Q: What are the starting sequences, and how does the binder sit?

A: The target is a DUF6221 family protein from Actinomycetes, or possibly one domain of it: MDELITFLRERLDEDERVASTAGDGGDCGTWTTTGETVDFDQYEISGFHPSTGAHVARHDPARTLREVEAKKRILDELEGFIAEAEDLPQDERNADKAEGFGILRLMALPYSDHPAYQEEWRP

The binder is a nanobody: EVQLVESGGGLVQTGDSLRLSCAASGSTDHIAVMAWFRQAPGKQRELVARVGSYGNTRYADFAKVRFTISRDTAKQTVYLQMSSLRPEDTAVYYCAVAKLAKLYWGQGTQVTVSS

The predicted pose of the binder on its target:
Amino acid sequence: MDELITFLRERLDEDERVASTAGDGGDCGTWTTTGETVDFDQYEISGFHPSTGAHVARHDPARTLREVEAKKRILDELEGFIAEAEDLPQDERNADKAEGFGILRLMALPYSDHPAYQEEWRP
Amino acid sequence: EVQLVESGGGLVQTGDSLRLSCAASGSTDHIAVMAWFRQAPGKQRELVARVGSYGNTRYADFAKVRFTISRDTAKQTVYLQMSSLRPEDTAVYYCAVAKLAKLYWGQGTQVTVSS
Repeated sequence: MDELITFLRERLDEDERVASTAGDGGDCGTWTTTGETVDFDQYEISGFHPSTGAHVARHDPARTLREVEAKKRILDELEGFIAEAEDLPQDERNADKAEGFGILRLMALPYSDHPAYQEEWRP
Repeated sequence: EVQLVESGGGLVQTGDSLRLSCAASGSTDHIAVMAWFRQAPGKQRELVARVGSYGNTRYADFAKVRFTISRDTAKQTVYLQMSSLRPEDTAVYYCAVAKLAKLYWGQGTQVTVSS
């Protein structure tokens, strides 16, 4: 279980680094699309199928940074929830720990193609 | 292994302020949450406040107005600023950290508020 939490922190840090360095340090990483063109702030590229361009623009670095921040806050809450379960009666303790680790496993699913992902974490 | 050292407790009068400090040392990587708990004589230990690695805070109802938790990540130190102290705040105050979903506890510091 320590490995799952460490894995999640490392994946979120990596996502943050990639998003932060995209488009001049992340703060100007808002992308838009019109027709076959995607505007990446510093330059634009044309020739996209419109549905592909829409997907690209929807998942810009600014959105990724907001998602990472939210997920790191969720991780803090889950680690606290699991840690504090040690003060509960044993039957409630086991249930709360299983619930918390279940949510951690769900959070790890987006990274299931990463080489360090362990298949025993799959929910 | 994480070691926690609390300081700042003592005897004060009703209405006084105190600031508790807790420094974490040893294996301080991956500390997700730093928190303060308290235990009054004959009562169960209870959460006072906690703060996550992003600065997200949570307070017990009795603490929301009068107490402020803060965290200095560079020093791996958590603080509890207590204002308008009342005799019912008399307790041993414990620092705790959550690391990899486990709690680690300090030795506690006594706060006594006289009427």

Numbering is sequential along each chain, not by an antibody scheme. Every structure and every effect on binding described here comes from computation rather than experiment.

The nanobody lies against a helical, largely acidic surface. Its CDR1 residue Ala32 rests on target Asp76 and Glu79. In CDR2, Arg50 forms salt bridges with Glu77 and Glu84, Ser53 and Asn56 hydrogen-bond to Asp76 and Glu77 respectively, and Tyr54 leans on Lys72 and Arg73. In CDR3, Leu100, Ala101 and Leu103 meet target Ile5, Ile82 and Ala83 respectively, while the backbone at 100 and 101 hydrogen-bonds to Glu79. Framework Arg45 pairs with target Asp87. This is the first template, the best design so far, on which changes are made and judged.

Q: What happens with Gly52 to Gln and Leu100 to Asn?

A: Predicted binding is reduced, and the variant has no reliable pose. Gly52 has no lasting target contact, but glutamine needs more room. Polar Asn100 may also be a poor partner for target Ile5. Either change could be responsible.

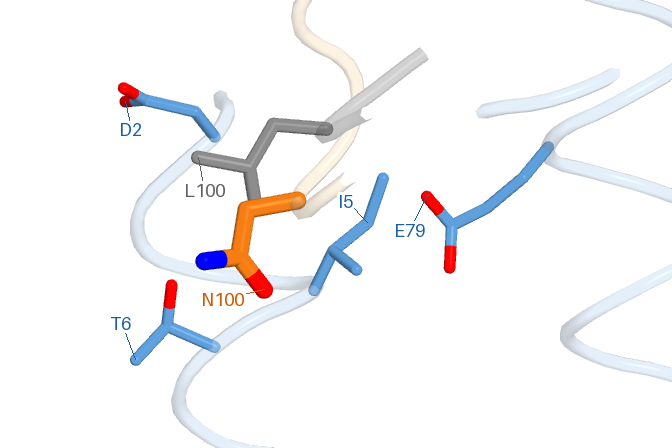
Leu100 to Asn near Ile5 and Glu79, with the old side chain gray, the new one orange and target residues blue. Only one of the repeated predictions is pictured each time, with dashes for its possible hydrogen bonds; the discussion ignores those that don't recur across predictions.

Q: And Tyr54 to Leu with Ala101 to Gly?

A: Predicted binding is essentially unchanged. Leu54 keeps target Arg73 and trades Lys72 for Glu69. Gly101 loses the touch on target Ile82 but keeps the hydrogen bond to Glu79, which needs only backbone.

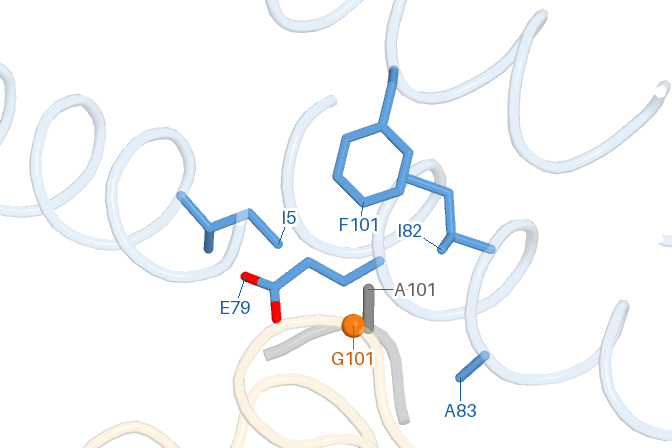
Ala101 to Gly, with target Glu79, Ile82 and Ala83.

Q: What about Arg50 to Lys, Ser53 to Pro, Tyr54 to His and Leu100 to Val?

A: This is expected to be a far weaker binder, with its placement uncertain. Proline removes the hydroxyl that can bond to target Asp76 and constrains CDR2, while valine has less reach toward Ile5. Neither can be singled out among these changes.

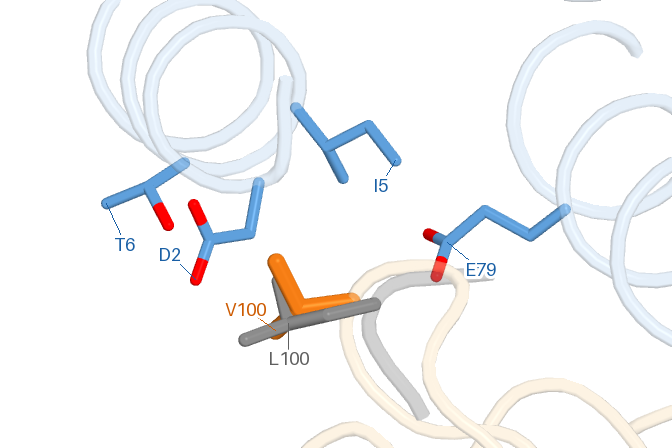
Leu100 to Val, with target Asp2, Ile5 and Glu79.

Q: What does Leu103 to Asn do alone?

A: It leaves predicted binding about the same. Asparagine lies against target Ala83 as leucine does, so this CDR3 position seems not to need a hydrophobic side chain.

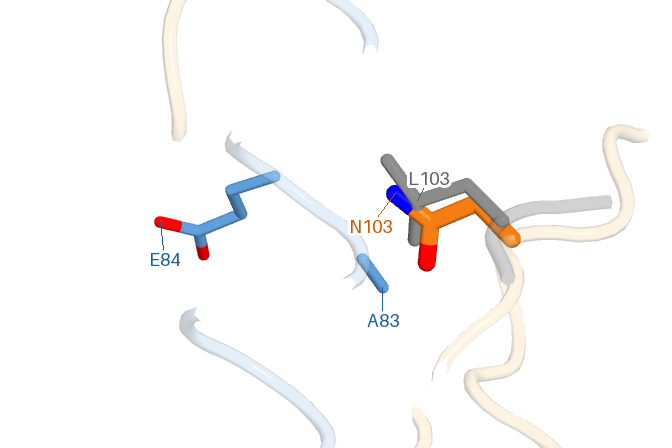
Leu103 to Asn, with target Ala83 and Glu84.

Q: How about Arg50 to Ser, Tyr54 to Asn, Lys99 to Thr and Lys102 to Ser?

A: Predicted binding is greatly reduced, and no dependable pose emerges. The lysines only graze target Glu79 and Ala83, but losing them along with Arg50 strips much positive charge from a binder facing acids. That may matter, as may losing the ring at 54.

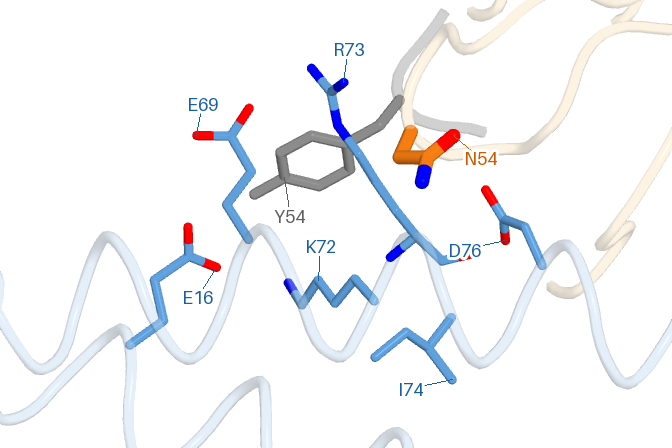
Tyr54 to Asn, overlaid on the template's pose, with target Glu69, Lys72 and Arg73.

Q: And Arg50 to Gln by itself?

A: Predicted binding holds roughly level. The salt bridges to target Glu77 and Glu84 give way to glancing contacts. They appear dispensable, perhaps because water competes well for charges at a protein's surface.

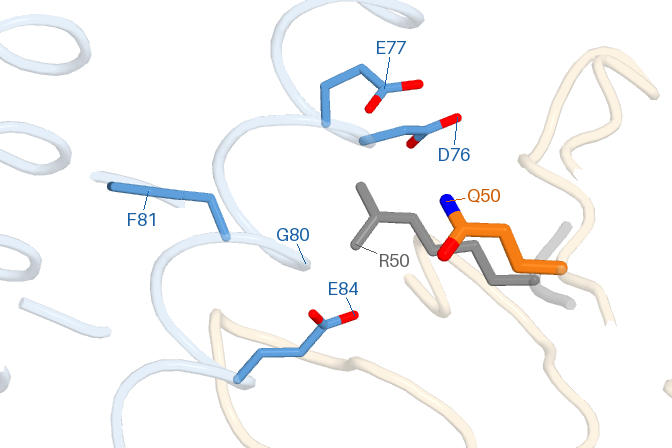
Arg50 to Gln, with target Glu77 and Glu84.

Q: What follows from Ser53 to Leu, Tyr54 to Lys, Arg58 to Tyr and Leu103 to Trp?

A: A much weaker binder is expected, with no trustworthy pose. Leucine cannot replace serine's side-chain bond to target Asp76, and tryptophan may crowd Ala83. Arg58 has no persistent contact to lose. The individual effects remain unresolved.

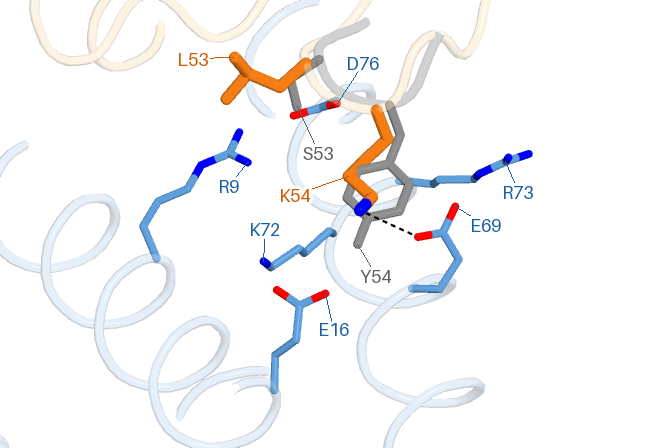
Tyr54 to Lys and Ser53 to Leu, with target Lys72, Arg73 and Asp76.

Q: What about Ala32 to Thr with Ala101 to Gly?

A: Predicted binding is sharply reduced, and the pose becomes uncertain. Gly101 is tolerated alongside Leu54, so suspicion falls on Thr32, though it is not tested alone. Ala32 sits against target Asp76 and Glu79, where a branched side chain may not fit.

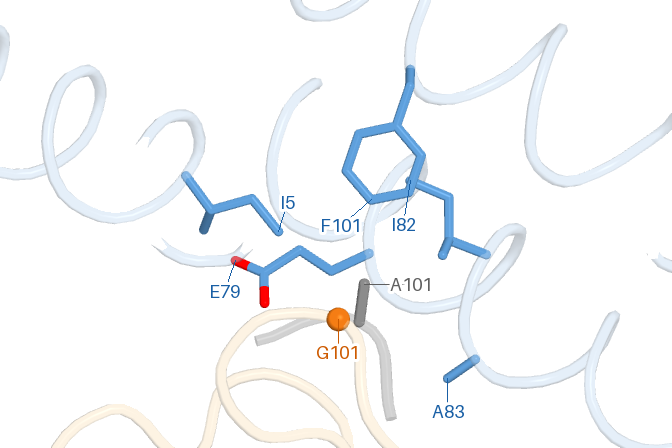
Ala101 to Gly, with target Ile5, Glu79 and Ile82.

Q: And Tyr54 to Arg, Asn56 to His, Leu100 to Tyr and Lys102 to Asn?

A: The variant is expected to bind far more weakly and cannot be placed reliably. The changes put at risk contacts with target Lys72, Arg73, Glu77 and Ile5, and remove a positive charge from CDR3. The old contacts do not reveal which matters.

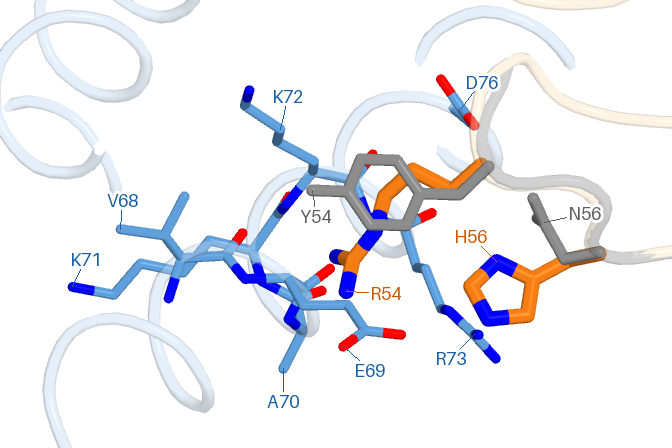
Tyr54 to Arg and Asn56 to His, overlaid on the template's pose, with target Glu69, Lys72 and Arg73.

Q: How does Tyr54 to Gly with Ala98 to Glu fare?

A: Predicted binding is heavily reduced, leaving no credible pose. Glycine has no side chain to lay on target Lys72 and Arg73. Ala98 skims target Glu79, Gly80 and Ala83, so glutamate there could be both crowded and repelled.

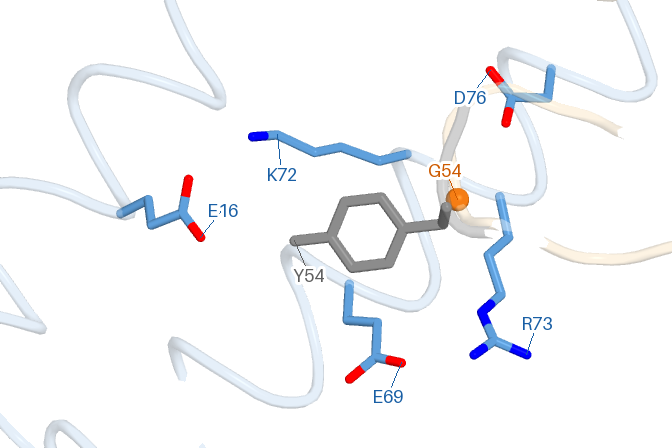
Tyr54 to Gly, overlaid on the template's pose, with target Lys72 and Arg73.

Q: What of Arg50 to Ser with Leu100 to Phe?

A: Predicted binding is about unchanged. Ser50 lets go of the target, while binder Arg58 takes up a salt bridge with Glu84, possibly compensating. Phe100 covers target Asp2 as well as Ile5 and keeps the backbone bond to Glu79, so a ring can fit here.

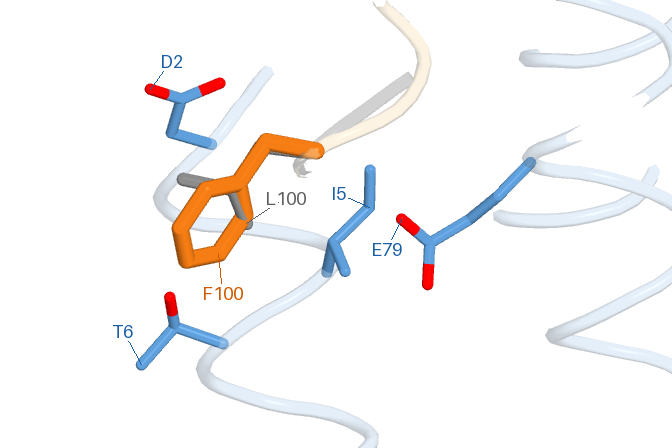
Leu100 to Phe, with target Asp2, Ile5 and Glu79.

Q: And Tyr54 to Trp alone?

A: Predicted binding is improved, and this becomes the template. Tyrosine touches target Lys72 and Arg73, whereas tryptophan settles on Arg73 only. A broad indole ring may suit arginine's flat, charged end, but the contacts alone do not explain the gain.

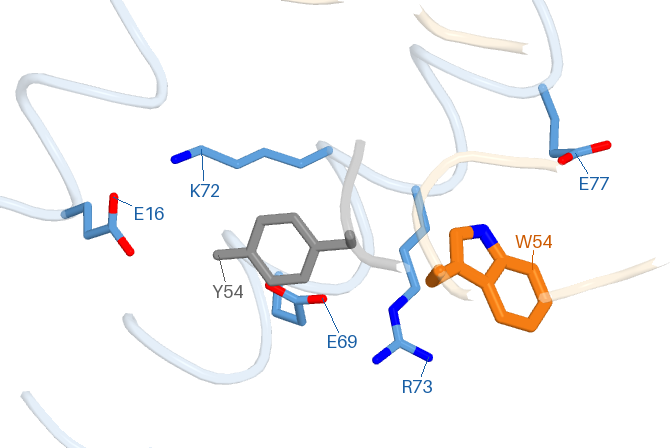
Tyr54 to Trp, with target Lys72 and Arg73.

Q: What does Val33 to Leu do?

A: It makes little difference to predicted binding. In CDR1, valine brushes target Asp76, Gly80 and Glu84, and the longer leucine rests on Glu84. A greasy contact with a charged residue probably offers little.

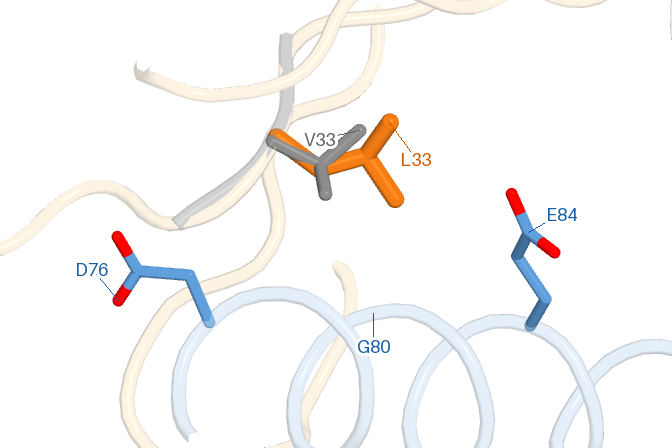
Val33 to Leu, with target Asp76, Gly80 and Glu84.

Q: How about Arg58 to Gln with Ala101 to Trp?

A: A far weaker binder is expected, and its pose is unresolved. Arg58 has no stable contact in this template, whereas Ala101 nestles against target Ile82 with its backbone bonded to Glu79. Crowding by tryptophan is the likelier cause, though unproven.

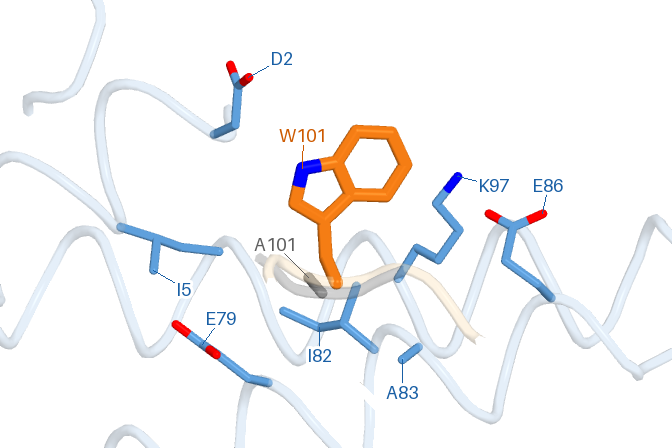
Ala101 to Trp, with target Glu79, Ile82 and Ala83.

Q: And Ala98 to Tyr with Leu100 to Pro?

A: Predicted binding is greatly reduced, again without a reliable pose. Leu100 lies on target Asp2 and Ile5, and proline lacks the backbone NH to donate to Glu79. Tyr98 may also be too large for the space beside target Gly80 and Ala83.

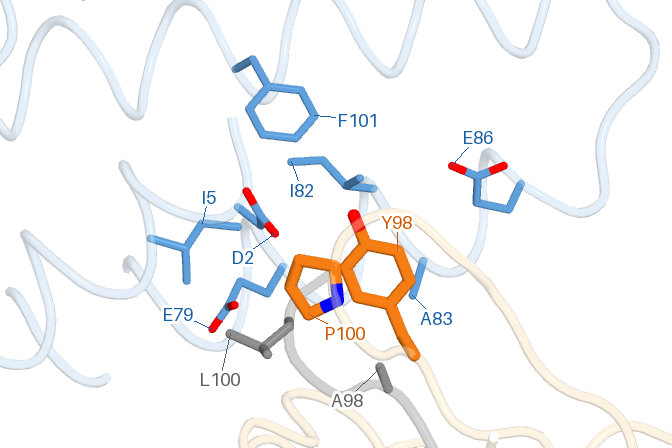
Leu100 to Pro and Ala98 to Tyr, with target Ile5, Glu79 and Ala83.

Q: What happens with His30 to Tyr, Trp54 to Arg, Lys102 to Arg and Leu103 to Arg?

A: This is expected to be a stronger binder, and all four changes enter the template. In CDR1, Tyr30 keeps histidine's contact with target Arg9, adds Glu10 and hydrogen-bonds to Asp13. Arg54 retains target Arg73, lies along Lys72 despite their like charges, and forms salt bridges with Glu16 and Glu69. Arg102 turns a faint touch on target Asp2 into a salt bridge. Arg103 trades Ala83 for a salt bridge with Asp87, which binder Arg45 gives up.

Elsewhere, binder Val33 and the Ser53 backbone engage Asp76, and Asn56 shifts from Glu77 to Arg73. Long, positive side chains plausibly suit these scattered acids, but no single change can take the credit. Arg54 also appears in an earlier variant predicted to be far weaker, so its companions evidently matter.

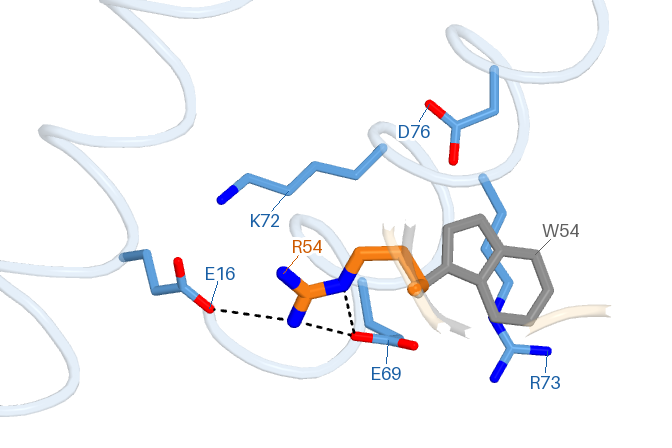
Trp54 to Arg, with the old binder overlaid on the new pose, near target Glu16, Glu69, Lys72 and Arg73.

Q: And Arg58 to Asp with Ala98 to Val?

A: Predicted binding is improved, and both changes are carried forward. Val98 sits firmly on target Glu79, Gly80 and Ala83, which alanine only skims. Asp58 loses the salt bridge that Arg58 makes with target Glu77 in the preceding template and gains no lasting contact. Better filling at 98 is the likelier explanation, though it is not isolated.

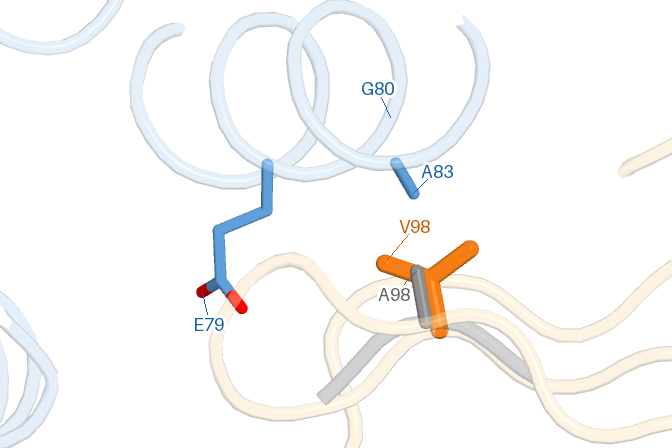
Ala98 to Val, with target Glu79, Gly80 and Ala83.

Q: What does Ala101 to Asn do?

A: It reduces predicted binding. Asparagine keeps target Glu79 and Ile82 and reaches Ile5, but the backbone-to-backbone hydrogen bond with Ala83 disappears, as does binder Arg103's contact with Glu84. A larger, polar group among isoleucines may nudge CDR3 out of place.

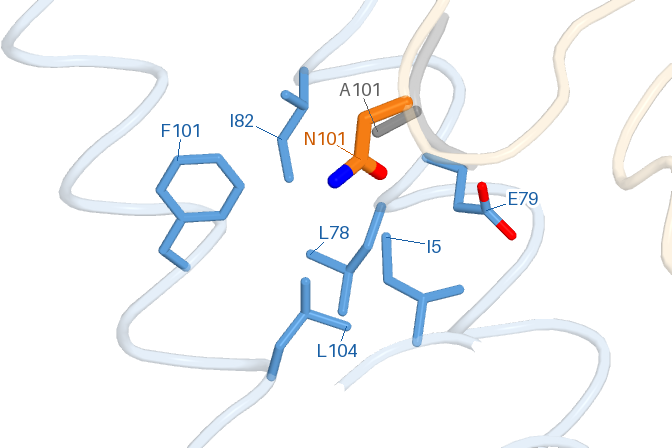
Ala101 to Asn, with target Ile5, Glu79 and Ile82.

Q: What about Gly52 to Tyr, Ser53 to Ala, Arg54 to Ile and Asn56 to Asp?

A: The variant is expected to be a much weaker binder. Where glycine grazes target Asp76, Tyr52 spreads over Arg73, Asp76 and Glu77. Asp56 adds a salt bridge to Arg73, and Ile54 a backbone bond to Asp76. However, Ile54 cannot keep the salt bridges to Glu16 and Glu69, and Ala53 loses the side-chain bond to Asp76. Binder Val33 and Arg50 also release Asp76 and Glu77. The lost pairings with acids probably outweigh the additions, so the template stays.

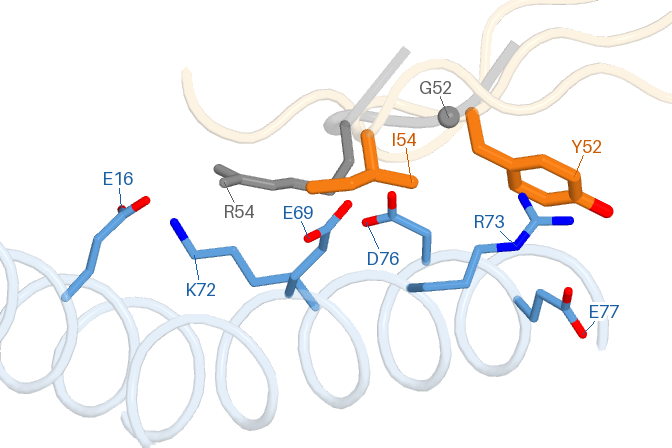
Arg54 to Ile and Gly52 to Tyr, with target Glu16, Glu69, Arg73 and Asp76.

Q: Which design is best overall?

A: The one with Tyr30, Arg54, Asp58, Val98, Arg102 and Arg103. Its interface is modelled with confidence, and its predicted binding is greatly improved over the start.

Its sequence is: EVQLVESGGGLVQTGDSLRLSCAASGSTDYIAVMAWFRQAPGKQRELVARVGSRGNTDYADFAKVRFTISRDTAKQTVYLQMSSLRPEDTAVYYCAVVKLARRYWGQGTQVTVSS

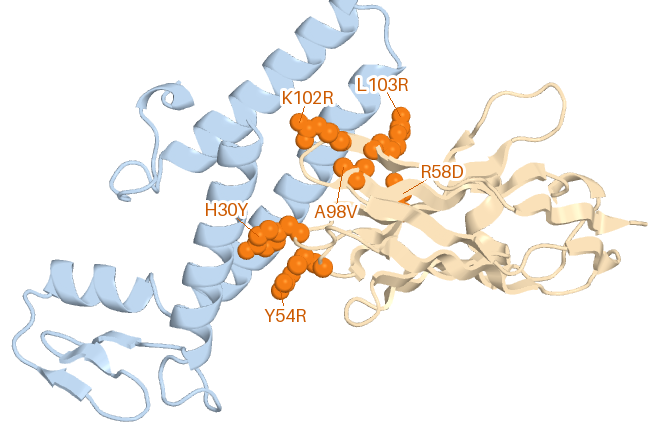
The final complex, with the target pale blue, the binder pale orange and side chains that differ from the start as orange spheres.

Q: What does this target want from a binder?

A: The predictions favor a close fit along the target helix from Asp76 to Ala83, with long polar side chains reaching the surrounding acids. At the center, that means small Ala32 and Ala101, Ser53 bonding to Asp76, and Val98 filling the space over Gly80. Position 100 suits a hydrophobic leucine or phenylalanine over target Ile5, with the backbone at 100 and 101 free to bond to Glu79.

Around this, they favor, as a set, Tyr30 toward target Asp13, Arg54 toward Glu16 and Glu69, Arg102 toward Asp2 and Arg103 toward Asp87. The binder's charge at 50 and 58 appears negotiable.

Asparagine at 101 is disfavored on its own. On the less certain evidence of combined changes, the predictions also argue against enlarging 32 or 52, losing serine at 53, proline at 100, large rings at 98 or 101, an acid at 98, and removing several positive charges at once.